Mutating a nanobody against a Pseudomonas DUF2195 family protein

The starting design was a 123-residue nanobody (VHH) that sat against loops of its target, a DUF2195 family protein from Pseudomonas, using all three CDRs and part of its framework. All structures and binding outcomes described here are computational predictions, and none comes from an assay. Numbering is sequential along each chain and follows no antibody scheme.

Target sequence: MLRTRLLVCLCLLSPLACSAEDIRLDNELADCAAVRLAPLAVQGNLATVEGDVELSKPIGDCACFSALARYTSSVEVEGVEQVLQQGLVNLKTGGKKTLVLASDPALIQGETTILTLSCAPPL

Starting nanobody: QVQLQESGGGLVQAGGSLRLSCTASGRTIEVLAMGWFRQAPGKEREFVATVRFKRGTTDYADSVKGRFTISRDNAKNTVYLQMNSLKPEDTAVYYCAALIRPYDLGGIVLPYWGQGTQVTVSS

Co-folded model of the target and the binder:
Amino acid sequence: MLRTRLLVCLCLLSPLACSAEDIRLDNELADCAAVRLAPLAVQGNLATVEGDVELSKPIGDCACFSALARYTSSVEVEGVEQVLQQGLVNLKTGGKKTLVLASDPALIQGETTILTLSCAPPL
Amino acid sequence: QVQLQESGGGLVQAGGSLRLSCTASGRTIEVLAMGWFRQAPGKEREFVATVRFKRGTTDYADSVKGRFTISRDNAKNTVYLQMNSLKPEDTAVYYCAALIRPYDLGGIVLPYWGQGTQVTVSS
């Protein structure tokens, strides 16, 4: 299919609005946790992405007080960042992690999506 | 071998200020992060604030945002907590916590806790 860096919906015929839009990953934990993102998915009424996490070392080595990481999904609208979702992901082990980007897929259509991964505040 | 020493606690009237400090000592250590937790009588220990030493990134509990400021001095392995606009509900034992790599122990990052310093806010 197209390998463009822009606005290409994949072969999902009916709702071809923008599921192929780039997600920019700002990984503050990259020295400890490498993350590869799968394409955007819709699960029920949620927009999600699967991240494949490879731990080279525990995230405590990246100054996290716990094995929980916080992710933030946001879009940039007219130069202003709008947070859509925040969540926790357990990085005690690597592997596949499902991250919720939005509670409504329409919120990320036509927008640049930013996903930030960082230490969670301790609970 | 590695020790955390807190200071700066005491009795203060509501609306007042206190400044806590905590210094990590030990031979051949790297401090990755430091922070403050507190425990009021009859409650579980709760997160107050953290700072990551390399990047200076801070996090705060919602209950203290705008009133407390955490800062660090990398050269002295010291963290500070400036507590302003103190309320009676801020009364607790405040514990310093740190993530430290002691190089004479194989370089494993370990958590360390101080003995705690009492903060009492009278109404």
């Amino acid at each position: 299919m197209l390998r463009t860096r822009l606005l290409v919906c994949l072969c999902l015929l009916s709702p071809l609005a923008c599921s192929a839009e780039d997600i920019r990953l700002d990984n503050e934990l990259a020295d400890c946790a490498a993350v590869r993102l799968a394409p955007l998915a819709v699960q029920g009424n949620l927009a999600t992405v699967e991240g494949d996490v490879e731990l080279s070392k525990p995230i405590g080595d990246c100054a996290c007080f716990s094995a929980l990481a916080r992710y933030t999904s946001s879009v940039e609208v007219e130069g202003v960042e709008q947070v859509l979702q925040q969540g926790l992901v357990n990085l005690k082990t690597g592997g596949k992690k499902t991250l919720v980007l939005a509670s409504d897929p329409a919120l990320i259509q036509g927008e640049t999506t930013i996903l930030t991964l960082s230490c969670a505040p301790p609970l | 071998q590695v020790q955390l020493q807190e200071s700066g606690g005491g009795l203060v009237q509501a609306g007042g200020s206190l400044r806590l400090s905590c210094t990590a000592s030990g031979r051949t250590i790297e401090v990755l992060a430091m922070g403050w937790f507190r425990q009021a009588p009859g409650k579980e220990r709760e997160f107050v604030a953290t700072v990551r030493f390399k990047r200076g990134t801070t996090d705060y509990a919602d209950s203290v945002k705008g009133r407390f400021t955490i800062s660090r001095d990398n050269a002295k392995n010291t963290v500070y907590l400036q507590m302003n606009s103190l309320k009676p509900e801020d009364t607790a034992v405040y514990y310093c916590a740190a993530l430290i790599r002691p190089y004479d122990l194989g370089g494993i990052v370990l958590p360390y806790w101080g003995q705690g310093t009492q903060v009492t806010v009278s109404s």

The interface centred on the target's Ala63–Cys64–Phe65 loop. Binder Leu99 lay along it, Ala33 met Ala63 and Phe65, Thr50 touched Phe65, and Arg52 rested on Ala63 and Cys119. Binder Leu32 reached Asp61 and Ala63, Val109 also met Asp61, and framework Phe37 and Phe47 covered the target's Pro121–Pro122 stretch. Salt bridges joined binder Arg101 to target Asp61 and binder Asp59 to target Arg70. Mutations were made in the binder, each mutant being built on and compared with the current lead, initially this design.

Gly35Glu/Arg52Tyr greatly reduced predicted binding. Gly35 in CDR1 had only grazed target Phe65, while Arg52 in CDR2 had lain against Ala63 and Cys119. The mutant could not be placed reliably, so its contacts are unknown, but a carboxylate crowded against a phenyl ring is a plausible cost.

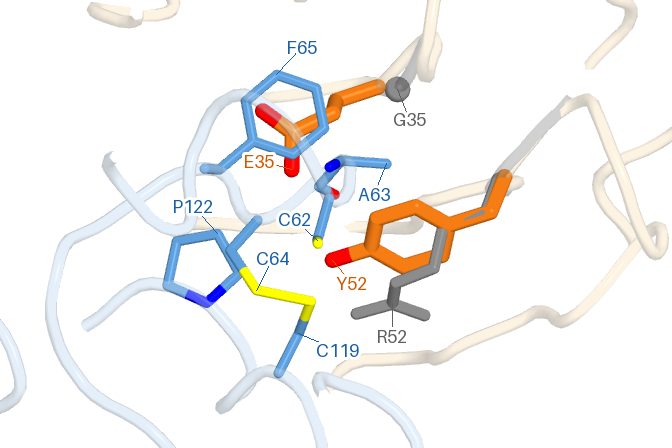
Gly35Glu/Arg52Tyr laid onto the lead's pose near target Ala63, Phe65 and Cys119, with old side chains gray, new ones orange and target residues blue. Dashes in these pictures mark polar contacts in a single prediction; only those that persist from model to model count as bonds in the text.

Leu99Ala/Arg101Gln was predicted to be strongly deleterious and gave no dependable pose. Alanine would offer less surface to the target's Ala63–Phe65 loop, and glutamine could not replace the charge paired with Asp61. Either of these CDR3 losses might have mattered.

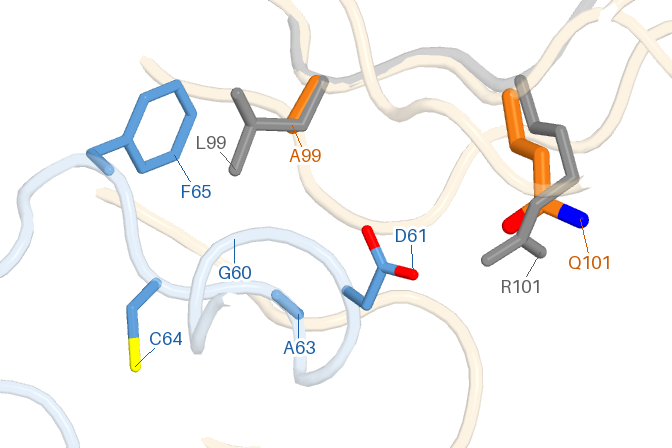
Leu99Ala/Arg101Gln overlaid on the lead's pose beside target Asp61, Ala63, Cys64 and Phe65.

Predicted binding also fell with Thr50Val/Arg52His in CDR2, though less steeply. Valine keeps the shape of the threonine that touched target Phe65 but lacks its hydroxyl, and histidine has less reach than arginine toward Ala63 and Cys119. The pose was too uncertain to show which difference counted.

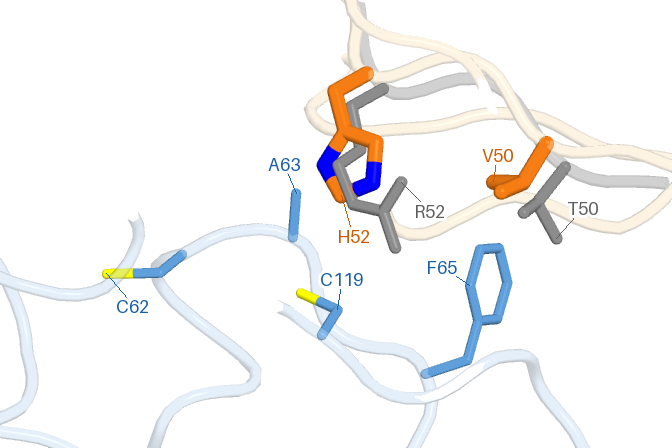
Thr50Val/Arg52His with target Cys62, Ala63, Phe65 and Cys119.

Gly35Tyr/Arg52Tyr left predicted binding about unchanged. Tyr35 filled space that glycine had left, contacting target Phe65 and Pro122 and hydrogen-bonding to the Ala63 backbone, while Tyr52 kept the arginine's contacts. Binder Phe37 gained Phe65 and Arg55 paired with target Glu28, but Ala33 left the loop and Leu32 lost Asp61. This mutant differed from Gly35Glu/Arg52Tyr only at position 35, so alongside Tyr52 an aromatic ring suited that spot much better than an acid. The starting design remained the lead.

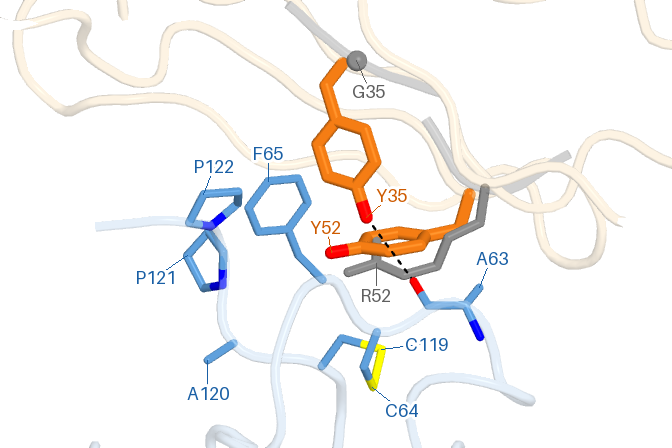
Gly35Tyr/Arg52Tyr among target Ala63, Phe65, Cys119 and Pro122.

Leu32Asn/Leu99Ser was expected to hurt binding badly. The leucines, in CDR1 and CDR3, had together covered target Asp61 and the Ala63–Phe65 loop. Smaller polar side chains probably gave up too much of that cover, although no reliable pose emerged to confirm it.

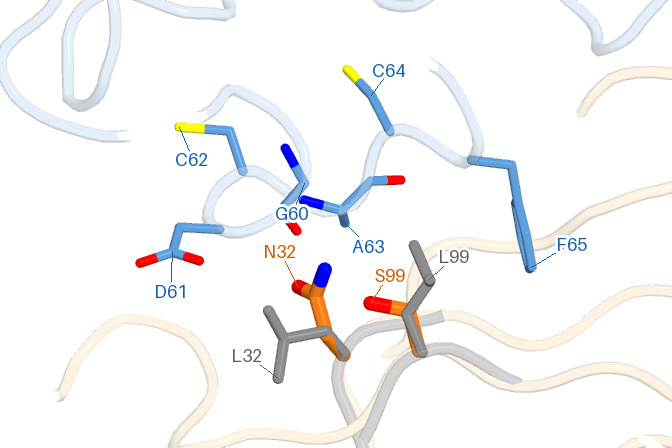
Leu32Asn/Leu99Ser superimposed on the lead's pose near target Asp61, Ala63, Cys64 and Phe65.

Thr28Gly/Ile108Thr was predicted to be neutral and was not carried forward. Neither the CDR1 nor the CDR3 position touched the target consistently before or after, which fits their tolerance of smaller side chains.

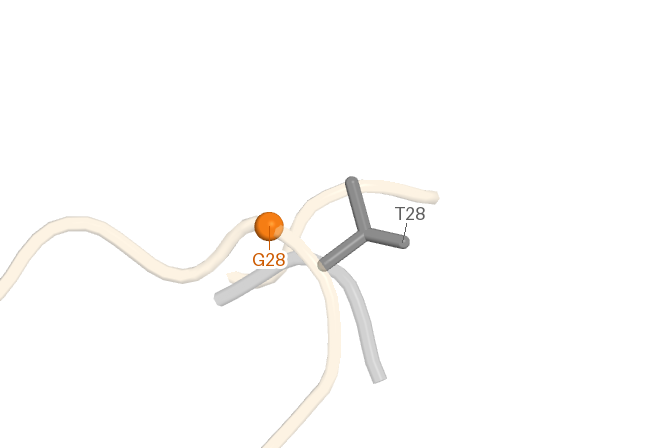
Thr28Gly, with no target residue close enough to be drawn.

With Leu99Trp/Val109Leu, predicted binding dropped sharply and the pose became uncertain. Both mutations enlarged CDR3 side chains already in contact, Leu99 with the target's Ala63–Phe65 loop and Val109 with Asp61. There may have been too little room for the added bulk.

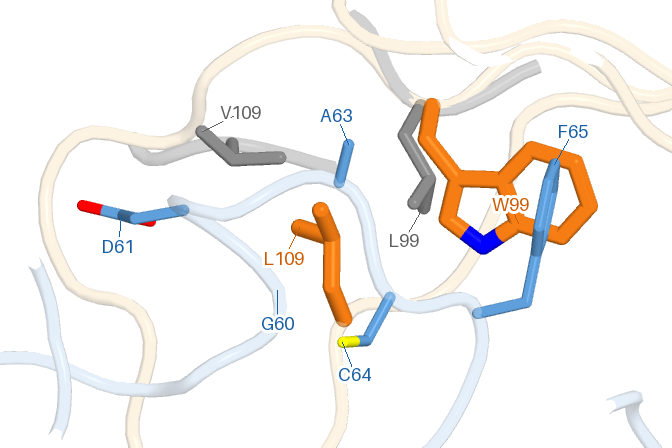
Leu99Trp/Val109Leu laid onto the lead's pose beside target Asp61, Ala63, Cys64 and Phe65.

Ala97Tyr/Arg101Pro brought a large reduction in predicted binding. Ala97, at the base of CDR3, had just brushed target Phe65, and tyrosine might have crowded it. Proline would remove the salt bridge to Asp61 and restrict the CDR3 backbone. Without a trustworthy pose, these effects could not be separated.

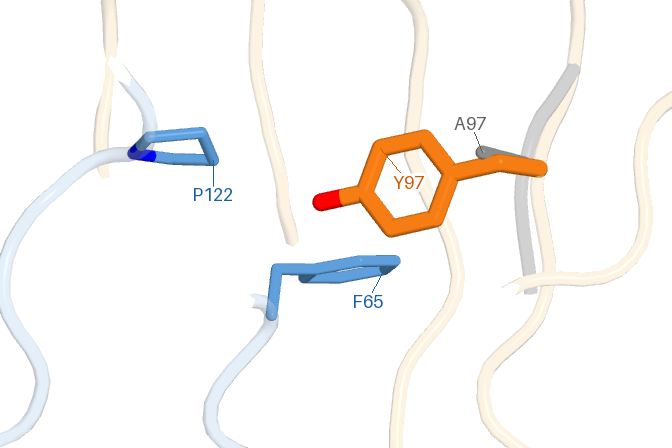
Ala97Tyr overlaid on the lead's pose near target Phe65 and Pro122.

Leu99Ile/Val109Asn was predicted to be highly deleterious, with no settled pose. Isoleucine is as hydrophobic as leucine but branches nearer the backbone, which could spoil the fit against the target's Ala63–Phe65 loop. Asparagine also replaced valine's nonpolar contact with Asp61, so the result cannot be assigned to position 99 alone.

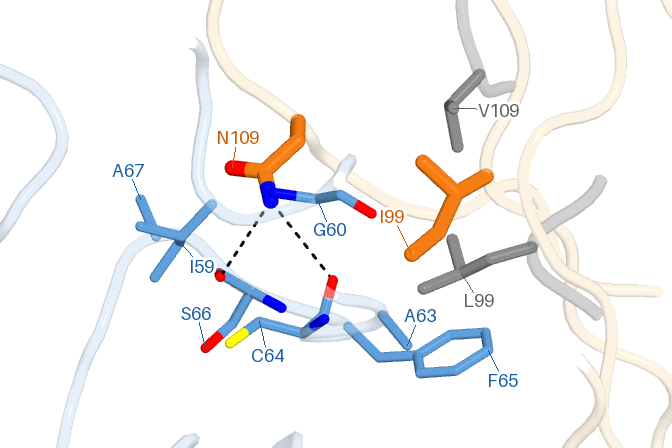
Leu99Ile/Val109Asn with target Gly60, Ala63, Cys64 and Phe65.

Asp59Phe/Ala98Tyr was expected to hurt binding severely. Asp59 in CDR2 had paired with target Arg70, and Ala98 in CDR3 had lain at the edge of Phe65. Two large rings might have disturbed the interface or the base of CDR3, but the mutant had no credible placement from which to judge.

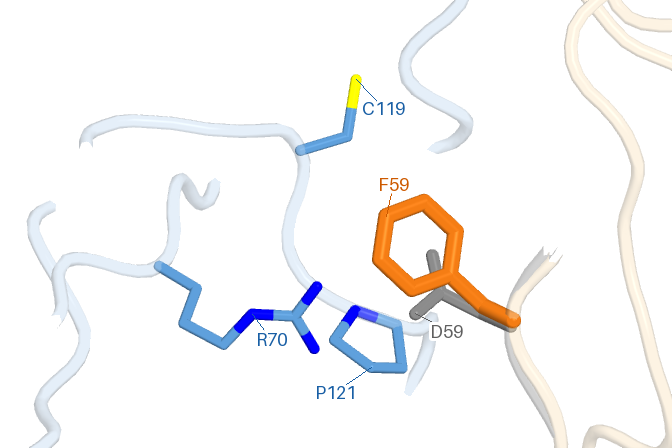
Asp59Phe superimposed on the lead's pose near target Arg70, Cys119 and Pro121.

Leu99Lys/Pro111Glu improved predicted binding and became the current lead. Lys99 kept leucine's contacts with target Ala63 and Phe65 and added a hydrogen bond to the Cys64 backbone. Lysine seems suited to this loop because its hydrocarbon stem can lie on nonpolar groups while its amine reaches a carbonyl. Further along CDR3, Glu111 just reached Phe65, where proline had made no lasting contact. Binder Phe37 also gained Phe65, Arg52 bonded to the Ala63 backbone and Arg55 paired with target Glu28, while Ala33 left the loop and Leu32 lost Asp61. Neither mutation was tried alone, so the gain belongs to the pair.

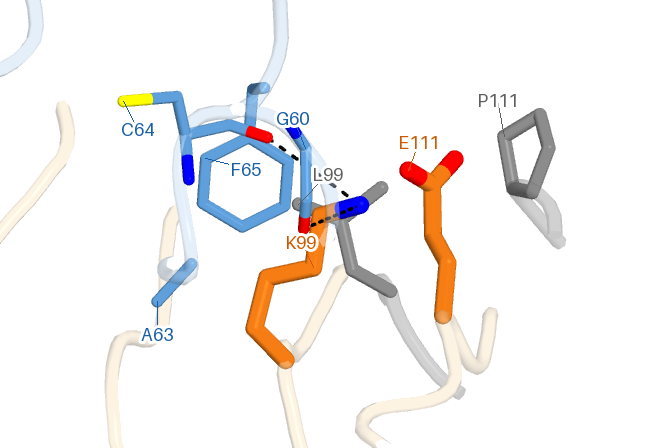
Leu99Lys/Pro111Glu beside target Gly60, Ala63, Cys64 and Phe65.

Asp59Val/Leu110Lys was predicted to be beneficial and was carried forward as the current lead. Val59 gave up the salt bridge to target Arg70 but kept the contact that Asp59 had by then made with Pro121, a natural partner for a small hydrophobic group. Position 110 in CDR3 had no persistent target contact as either residue. Binder Thr57 gained packing and a hydrogen bond with target Glu28, while Arg52 lost its bond to Ala63. The Arg70 bridge was evidently dispensable here, so its loss alone is an unlikely explanation for the Asp59Phe/Ala98Tyr result.

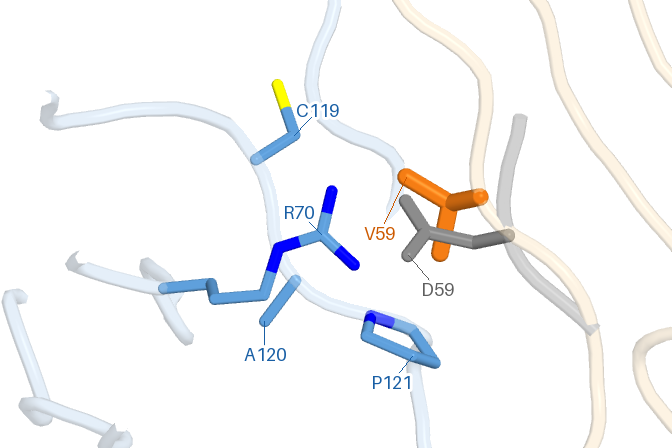
Asp59Val with target Arg70, Cys119, Ala120 and Pro121.

Predicted binding was much reduced by Arg52Tyr/Lys99Leu. In the current lead, Arg52 formed a salt bridge with target Glu28 and bonded to the Cys62 backbone, while Lys99 bonded to the Gly60 and Cys64 backbones and lay on Ala63 and Phe65. The mutant removed both positive charges and had no well-defined pose. Since Tyr52 and Leu99 had been tolerated together in Gly35Tyr/Arg52Tyr, their effect apparently depended on the surrounding residues.

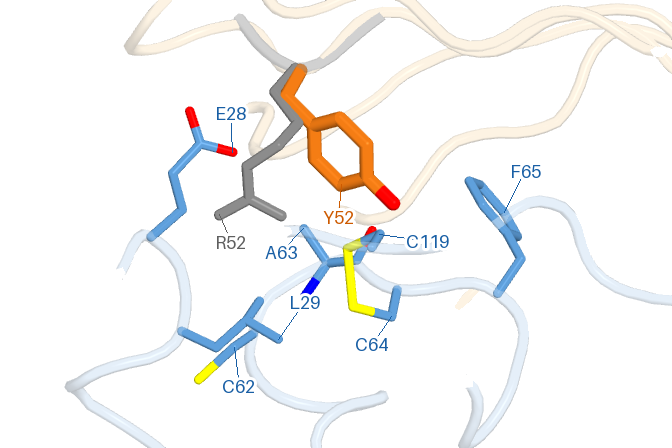
Arg52Tyr laid onto the lead's pose near target Glu28, Cys62, Ala63 and Cys119.

Thr58Trp/Glu111Phe was predicted to be very damaging to binding. Thr58 in CDR2 had only skimmed target Arg70, whereas Glu111 now rested against Phe65. A phenylalanine might seem a good partner for that ring, but no convincing pose resulted. Excess bulk at either site or loss of the acid could have been responsible.

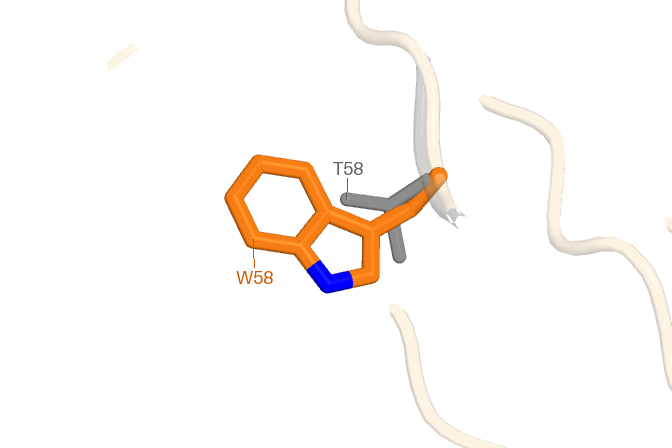
Thr58Trp overlaid on the lead's pose, with no target residue near enough to be drawn.

Met34Leu/Pro102Asp was expected to help binding, and it became the current lead. Neither the CDR1 nor the CDR3 position made regular contact with the target before or after. The only new encounter put binder Lys65 near target Arg70, an unfavorable pairing of like charges. The contacts do not explain the gain, which may have been indirect.

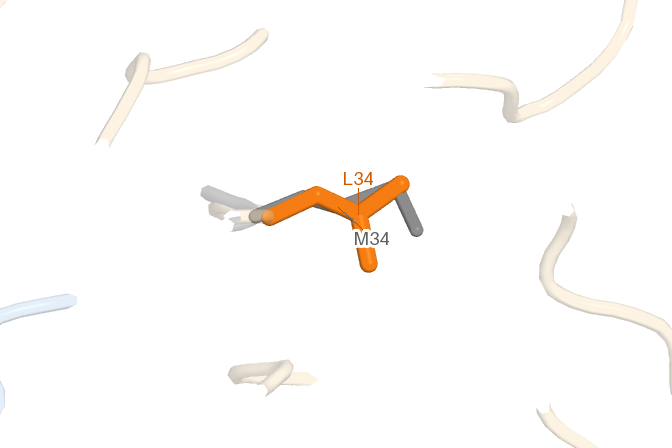
Met34Leu, with no target residue within drawing range.

Leu32Val/Arg55Ser lowered predicted binding substantially. Leu32 had become marginal at target Asp61 and Ala63, and Val32 still contacted Ala63. The larger change was in CDR2, where Arg55 had formed salt bridges with target Asp26 and Glu28, whereas Ser55 scarcely reached Glu28. Losing that charge pairing is the likelier cause, though it was not isolated.

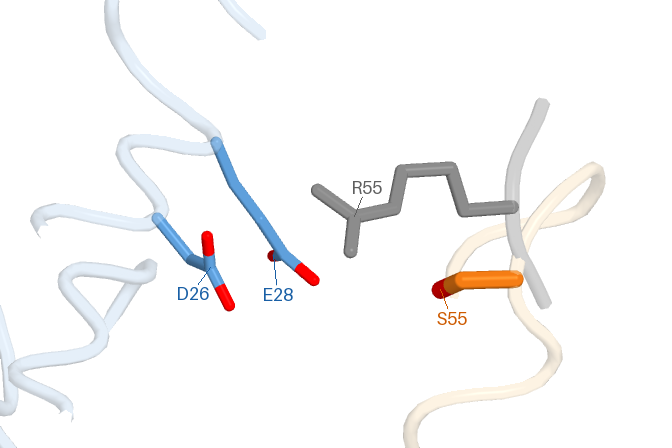
Arg55Ser beside target Asp26 and Glu28.

The best design overall carried Leu99Lys/Pro111Glu, Asp59Val/Leu110Lys and Met34Leu/Pro102Asp. Its predicted binding was far better than that of the starting design, and its interface was modelled with moderate confidence.

Final nanobody: QVQLQESGGGLVQAGGSLRLSCTASGRTIEVLALGWFRQAPGKEREFVATVRFKRGTTVYADSVKGRFTISRDNAKNTVYLQMNSLKPEDTAVYYCAAKIRDYDLGGIVKEYWGQGTQVTVSS

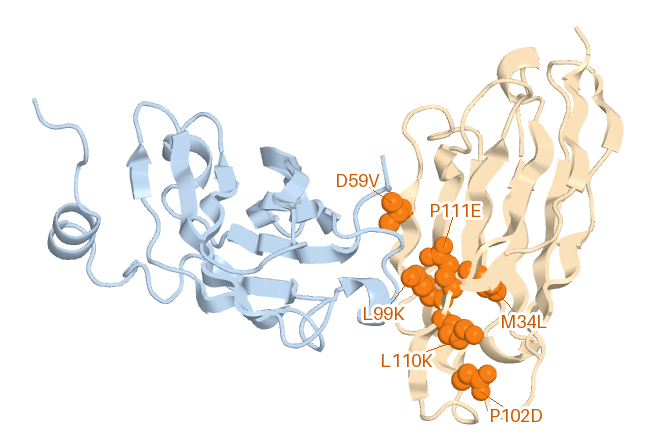
The whole final complex, with the target pale blue, the binder pale orange and side chains that differ from the start as orange spheres.

For this target, the predictions favored close coverage of Phe65 and the neighboring prolines. In the final model, binder Phe37, Thr50, Ala97, Lys99 and Glu111 surrounded Phe65, while aromatic Phe37 and Phe47 and the small hydrophobic Val59 covered Pro121–Pro122. At position 99, the favored side chain was lysine, introduced with Glu111 and able both to pack on the loop and to bond to its backbone. The target's acidic Asp26 and Glu28 were best met by arginine at binder position 55, with Arg52 and the hydroxyl-bearing Thr57 also engaging Glu28. Val109 maintained contact with Asp61.

The predictions disfavored mutants that stripped the positive charge from positions 52, 55 or 99 once that network had formed, shortened residue 99, or placed an acid at 35. Mutants adding large rings at 58, 59, 97, 98, 99 or 111 also fared poorly, although every mutation was tested with a partner. Neither original salt bridge survived in the final model, which left binder Arg101 near target Lys57 and binder Lys65 near target Arg70. Relieving those like-charge pairings remained untested in that design.